Substitutions in a nanobody against an Aquimarina STAS/SEC14 protein

The target is a STAS/SEC14 domain-containing protein from Aquimarina.

Target sequence: MIATYDLDFCHIQIYNDYLVVTMNEGITVVPEHQNIMPGLVEQHFKNKPFVYISNRIHSYSVNPTTHLKSSKIENLIGIAVVSDNTLQKNQTKIEKAFFSKAFEYFTTMEEALQWKDSMIKNHSH

Starting nanobody, numbered sequentially along the chain: EVQLVESGGGVVQPGGSLRLSCVASRIDFSRRVFAWYRQTPGNQRDWLATIFDLGTTNYADSVKGRFTVSRDNAKNTVYLQMNSLRPEDTALYYCRDLNGRYWGQGTLVTVSS

Modelled complex:
Amino acid sequence: MIATYDLDFCHIQIYNDYLVVTMNEGITVVPEHQNIMPGLVEQHFKNKPFVYISNRIHSYSVNPTTHLKSSKIENLIGIAVVSDNTLQKNQTKIEKAFFSKAFEYFTTMEEALQWKDSMIKNHSH
Amino acid sequence: EVQLVESGGGVVQPGGSLRLSCVASRIDFSRRVFAWYRQTPGNQRDWLATIFDLGTTNYADSVKGRFTVSRDNAKNTVYLQMNSLRPEDTALYYCRDLNGRYWGQGTLVTVSS
């Protein structure tokens, strides 16, 4: 773990080729919450591919148009959602339609990390 | 508790400049991420700029090239240098600690023609 950010709406953990975002209980995620992402990318992922992992351990809502803004981040190569909650699984089907790159749902962090490794390896060079 | 105090607002002519300051207390300032926002009556607060703990900055398109955010960790202070001010920049300006839930009280900037 390279860095952490503890914002008023989420907690962010930064790793070499991925980040893990855990939204707070009761948040509605809107496109404005993505305003921090260009700075995070420049500070930690400049000129290299990375994966965004959404760790959904709390109850919250996502405005799916948020992912249209995320699609503009050139070196973000995929989004993984981690949750064992059926409501979150159904929500991610809707969110997937709004993200133009790889978007996958997993029930465990280990599966998401294996997928992240595959994505980084295949994106190569 | 944690306090954020903005200052430097005032009345300027179009094309003028102002430098806003935000002094933070009772936090570990050097590890915090700060942002500037502004609000006009009847509207939501608009994000303007963010400055990260290591100094990386990003800006809203509406102010890019005219506004510059900076920080002085020794003084626990965040700055917003505002150049080429326009009447539409008239607003109450707030700084925010993005790692916490704290807003300042705001400082008023009026750009009058």
């Amino acid at each position: 773990m390279i860095a952490t950010y503890d914002l008023d709406f989420c907690h962010i953990q930064i790793y070499n080729d991925y980040l893990v975002v855990t939204m707070n209980e009761g948040i509605t995620v809107v496109p404005e919450h993505q305003n921090i992402m260009p700075g995070l990318v420049e500070q930690h992922f400049k000129n290299k591919p990375f994966v965004y992992i959404s760790n959904r351990i709390h109850s919250y809502s996502v405005n799916p148009t948020t992912h249209l803004k995320s699609s503009k981040i050139e070196n973000l190569i995929g989004i993984a959602v981690v949750s064992d909650n059926t409501l979150q699984k159904n929500q991610t089907k809707i969110e997937k339609a709004f993200f133009s790159k790889a978007f996958e749902y997993f029930t465990t962090m280990e599966e998401a990390l294996q997928w992240k490794d595959s994505m980084i390896k295949n994106h190569s060079h | 508790e944690v306090q954020l105090v903005e200052s430097g607002g005032g009345v300027v002519q179009p094309g003028g400049s102002l430098r806003l300051s935000c002094v933070a207390s009772r936090i570990d300032f050097s590890r915090r991420v700060f942002a500037w926002y502004r609000q006009t009556p009847g509207n939501q607060r608009d994000w303007l700029a963010t400055i990260f703990d290591l100094g990386t900055t990003n800006y809203a398109d509406s102010v890019k090239g005219r506004f510059t955010v900076s920080r002085d960790n020794a003084k626990n202070t965040v700055y917003l240098q505002m150049n080429s001010l326009r009447p539409e920049d008239t607003a109450l300006y707030y700084c925010r600690d993005l790692n916490g839930r704290y807003w300042g009280q705001g400082t008023l900037v009026t750009v009058s023609s």

All structures and all rises or falls in binding described here are computed predictions, and none has been checked by experiment.

The first mutant is L54I+T56V+N58V, all in the binder's CDR2. In the starting design, L54 rests against target Q43. T56 touches target G39, E42 and Q43 and hydrogen bonds to Q43, while N58 touches target G39 and hydrogen bonds to the backbone of N35. The mutant is a better predicted binder and becomes the parent, the design on which further substitutions are made.

I54 now touches target E42 and Q43, V56 touches E42, and V58 touches I36. The pose also shifts: binder R96 loses its salt bridge to target D8, binder Y37 gains a hydrogen bond to that aspartate, and the backbone of binder Y59 gains one to target N35. Compact nonpolar side chains may suit this helical surface, though no single substitution can take the credit.

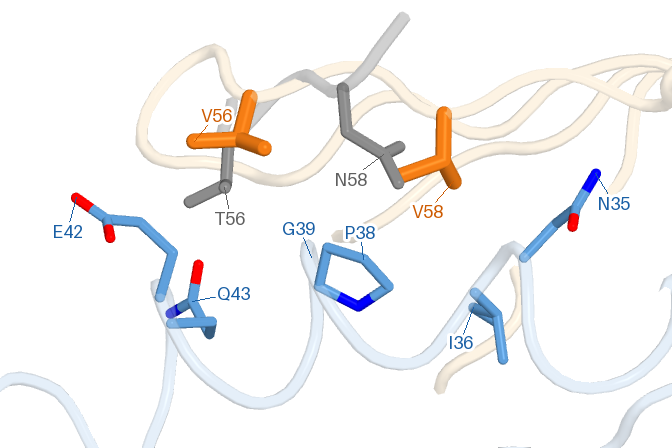
T56V+N58V near target N35, I36, G39, E42 and Q43, with old side chains in gray, new ones in orange and target residues in blue. These views use one predicted model apiece and draw its polar contacts as dashes; the text follows the consensus of the predictions, so the two can differ.

Next comes V33I in CDR1, where the parent's valine sits against Y5 on a target strand. Computed binding goes down sharply. The mutant cannot be placed reliably on the target, so there are no new contacts to read. Isoleucine is only one carbon larger, which suggests that there is little spare room here.

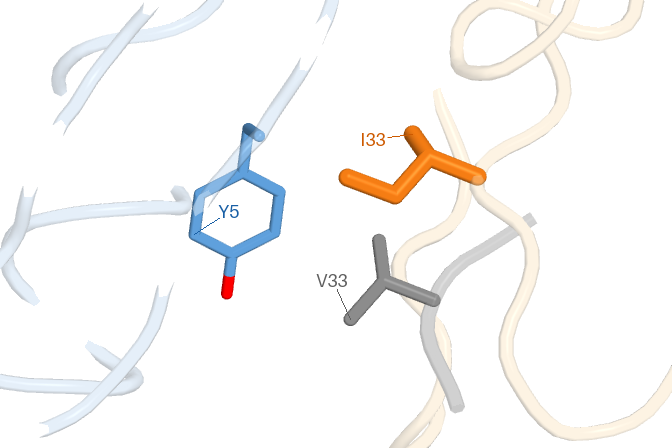
V33I beside target Y5.

F52L+N99L changes two loops. Binder F52 in CDR2 touches target Y5, I36, G39, L40 and Q43, spanning strand and helix, and N99 in CDR3 hydrogen bonds to the backbone of target T4. This is a much poorer predicted binder, with no dependable model of the complex. Leucine offers neither a broad aromatic face nor a side-chain hydrogen bond, and either loss could be responsible.

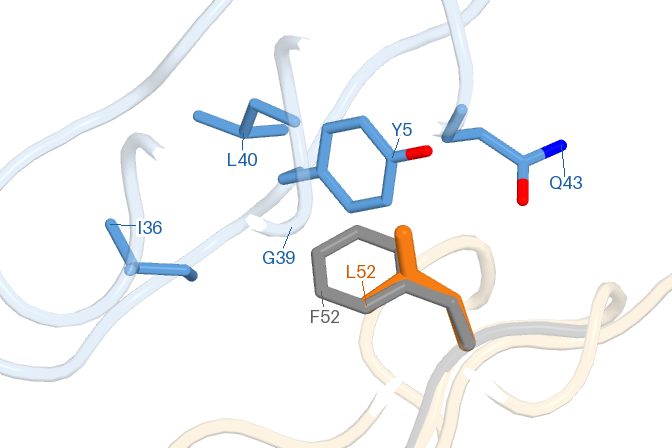
F52L overlaid on the parent's pose, with target Y5, I36, G39, L40 and Q43.

I54V shortens the binder isoleucine that lies against target E42 and Q43. Computed binding goes down. Valine still touches Q43 but no longer reaches E42. The extra carbon of isoleucine probably helps cover the nonpolar stems of these two long polar side chains, and the parent keeps it.

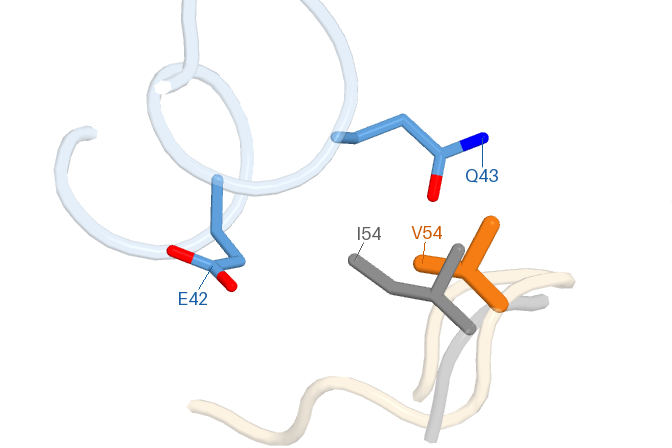
I54V beside target E42 and Q43.

F52V+I54E+R101S replaces the binder's ring between strand and helix, its isoleucine on target E42 and Q43, and a CDR3 arginine that forms a salt bridge with target D6. The result is a far poorer predicted binder whose placement is uncertain. Lost packing, a negative charge next to target E42 and the missing salt bridge are all plausible causes.

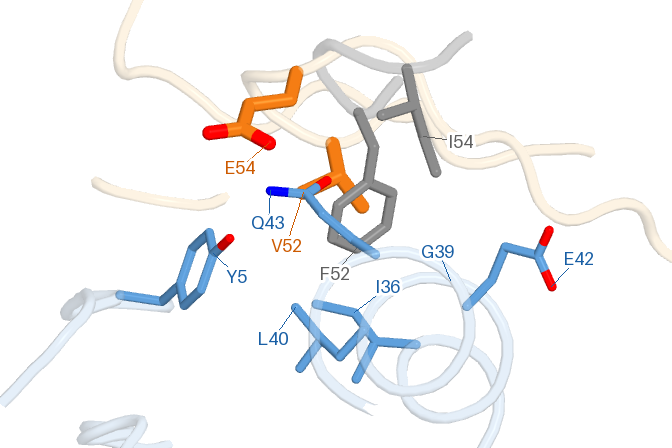
F52V+I54E with target Y5, I36, G39, L40, E42 and Q43.

In V33I+V56P, the two valines being replaced touch target Y5 and E42, respectively. Computed binding falls steeply, and no convincing complex emerges. Proline restricts the backbone and might distort CDR2, but V33I alone already causes a large drop, so the proline's own effect is unknown.

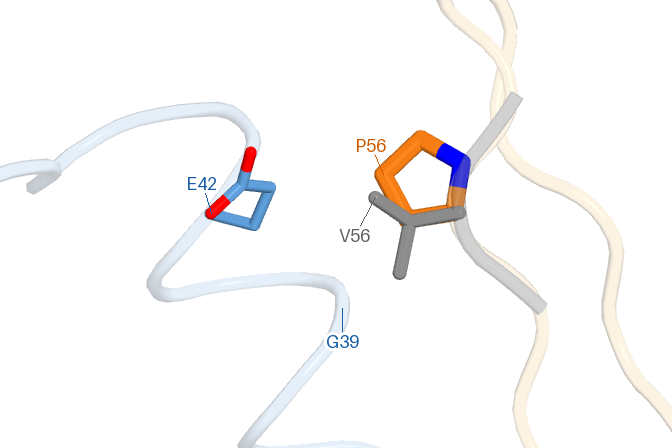
V56P near target G39 and E42.

L98T+N99L alters CDR3 where it meets the target strand. Binder L98 makes a backbone-to-backbone hydrogen bond with target D6 and leans on L7, while binder N99 bonds to the backbone of target T4. The mutant is a much poorer predicted binder and has no trustworthy pose. Threonine could keep the backbone bond in principle, so reduced nonpolar contact or the loss of the asparagine's amide seems the likelier cause.

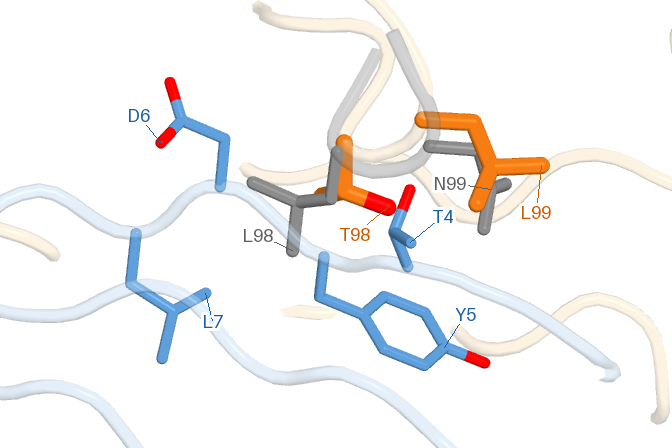
L98T+N99L overlaid on the parent's pose, with target T4, Y5, D6 and L7.

F52Y adds a hydroxyl to the binder ring that sits among target Y5, I36, G39, L40 and Q43. Computed binding goes down a long way, leaving the binding position unresolved. The ring's surroundings are probably snug and largely nonpolar, with either no room or no partner for a polar tip.

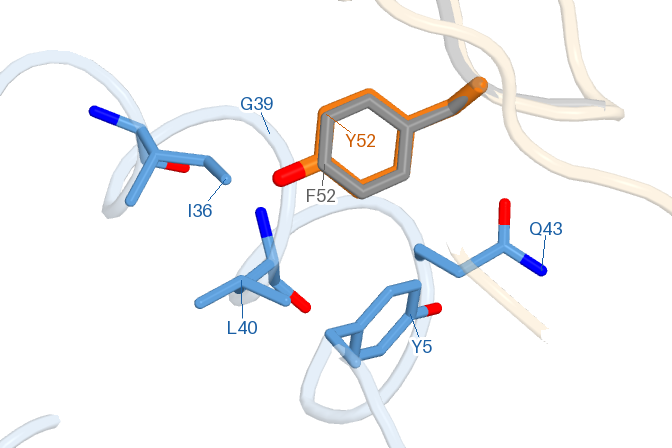
F52Y overlaid on the parent's pose, among target Y5, I36, G39, L40 and Q43.

F52Y+R96H pairs that ring substitution with one in CDR3, where R96 lies against target D6, forms a salt bridge with it and hydrogen bonds to its backbone. This too is a far poorer predicted binder, without a reliable pose. Histidine is shorter than arginine and mostly uncharged, but F52Y could account for the drop by itself.

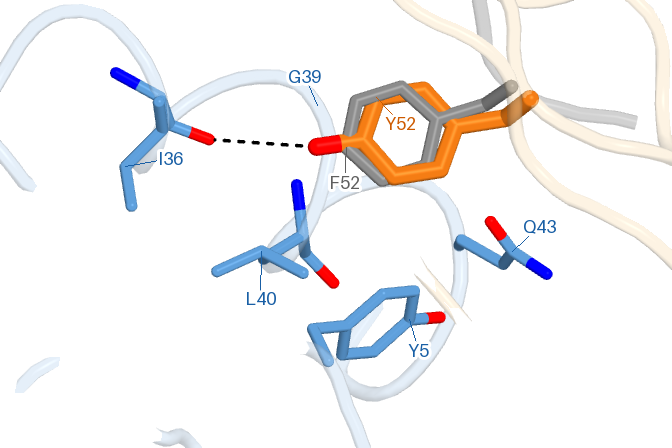
F52Y with target Y5, I36, G39, L40 and Q43.

D53N swaps an acid for an amide of similar size at a CDR2 position that hydrogen bonds to target Q43. Computed binding goes up, and this mutant becomes the parent. N53 keeps the bond, and the backbone of binder I54 gains another to the same glutamine. Removing a negative charge may also help, since target E42 is nearby and a neutral amide is easier to draw out of water.

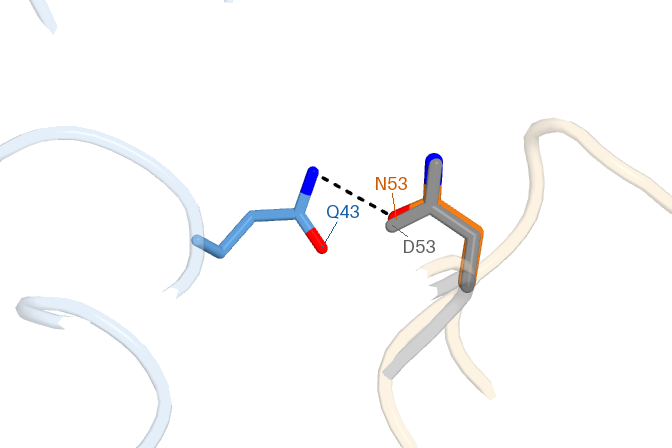
D53N beside target Q43.

T50Y+R96K changes a CDR2 threonine that only grazes target I36 and the arginine that hydrogen bonds to the backbone of target D6. The mutant is a better predicted binder, and both substitutions pass into the new parent.

Y50 lies against target N35 and I36, and K96 keeps the bond to D6. Elsewhere, binder V56 gains contact with target G39, binder V58 moves from I36 to N35, and binder N99 picks up target Y5 as F52 loses it. The backbone bond from binder I54 to target Q43 also disappears. The large tyrosine ring plausibly fills space that threonine leaves empty.

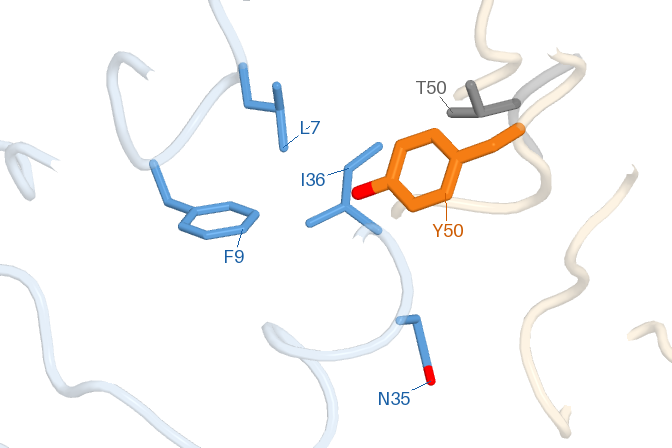
T50Y with target L7, F9, N35 and I36.

Y50T takes the tyrosine that contacts target N35 and I36 back to threonine, leaving binder K96 in place. Computed binding goes down. Threonine again makes only glancing contact with I36, and several neighbors revert: binder F52 regains target Y5 and V58 regains I36, while V56 loses G39 and N99 loses Y5. Because only position 50 changes, this supports a real contribution from tyrosine in the model, and Y50 stays.

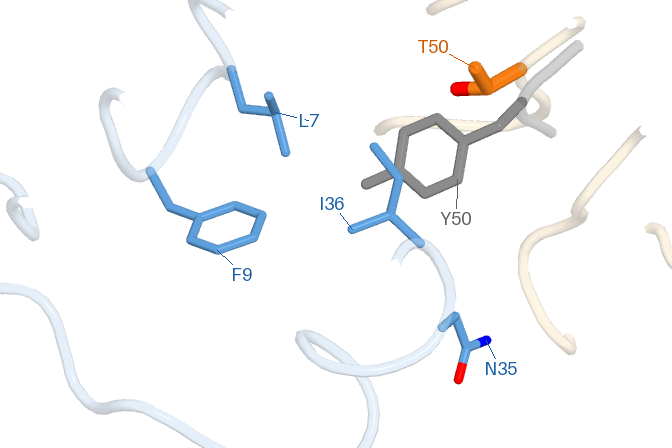
Y50T with target L7, F9, N35 and I36.

Y50L+N53Q replaces that same tyrosine on target N35 and I36, along with the asparagine bonded to target Q43. It is a much poorer predicted binder, and its position on the target is unclear. Leucine may cover the helix less well than a flat ring does, or glutamine's extra carbon may carry its amide past its partner.

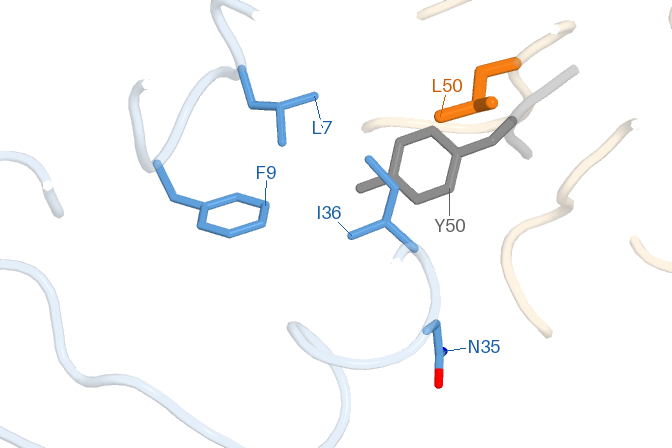
Y50L near target L7, F9, N35 and I36.

F52Q+V56W acts on two binder residues facing the helix. In the current parent, F52 touches target I36, G39 and L40, and V56 touches G39 and E42. Computed binding drops heavily. Q52 retains only G39, while W56 lies on target P38 and G39 and gives up E42. Losing nonpolar contact with I36 and L40 is a likely cause, in line with the other F52 mutants, although the bulky tryptophan may share the blame.

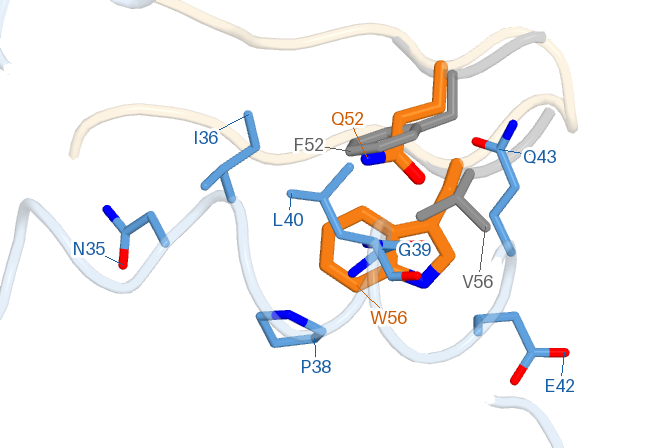
F52Q+V56W with target I36, P38, G39, L40 and E42.

V33Y+F52K+R101S changes the binder's valine on target Y5, its phenylalanine on I36, G39 and L40, and an arginine that now just brushes target D6. The outcome is a far poorer predicted binder with no credible pose. A charged lysine in a nonpolar site and a large ring at position 33 both look costly, but their effects cannot be separated from each other or from R101S.

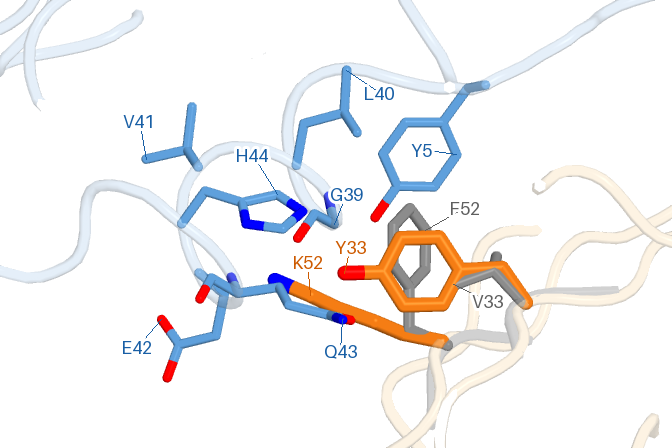
V33Y+F52K overlaid on the parent's pose, with target Y5 and G39 through H44.

V33I is now made on the current parent, whose valine still rests on target Y5. Computed binding goes down, though less severely than on the earlier parent. I33 keeps the contact with Y5, but binder V56 loses both target G39 and E42. This suggests that the larger side chain fits only by nudging part of CDR2 away from the helix.

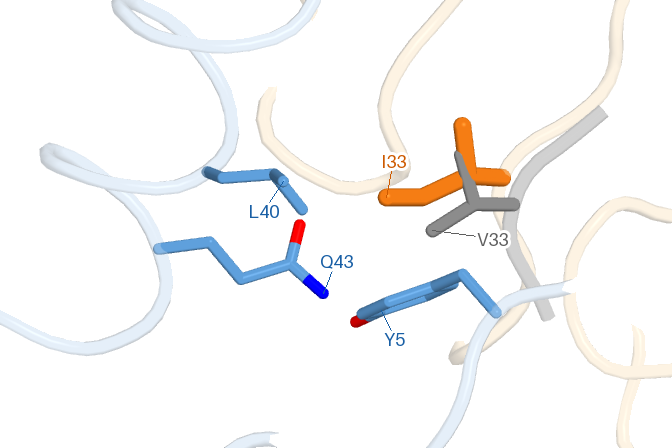
V33I with target Y5, L40 and Q43.

The best design overall is therefore T50Y+D53N+L54I+T56V+N58V+R96K. It is a far better predicted binder than the starting nanobody, and its interface is modelled with confidence.

Final sequence: EVQLVESGGGVVQPGGSLRLSCVASRIDFSRRVFAWYRQTPGNQRDWLAYIFNIGVTVYADSVKGRFTVSRDNAKNTVYLQMNSLRPEDTALYYCKDLNGRYWGQGTLVTVSS

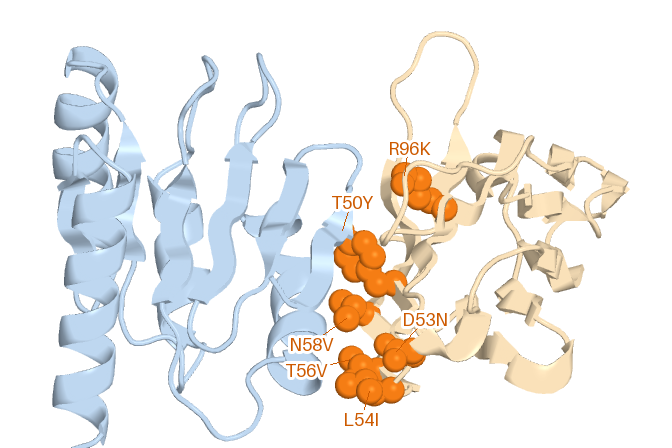
The whole final complex, with the target in pale blue, the binder in pale orange and the side chains that differ from the start as orange spheres.

On the target's helix, the predictions favor a mostly nonpolar CDR2 with two aromatic rings: binder F52 on target I36, G39 and L40, and binder Y50 on target N35 and I36. Around them they favor branched side chains, with isoleucine at 54 long enough to reach target E42 and valines at 56 and 58, although those valines were introduced only as part of a group. At binder position 53, neutral asparagine is preferred to aspartate as the partner for target Q43.

Along the target's strand and the loop after it, the favored design keeps a small valine at 33 against target Y5. Binder K96, L98 and N99 hydrogen bond to the target backbone at D6 and T4, and framework residues Y37 and W103 meet target D8. The clearest things to avoid, each predicted from a single substitution, are a hydroxyl on F52, extra bulk at 33 and smaller side chains at 50 or 54. Every mutant that replaces F52 is a much poorer predicted binder, and so is every one that replaces L98, N99 or R101, though those three were changed only in combinations.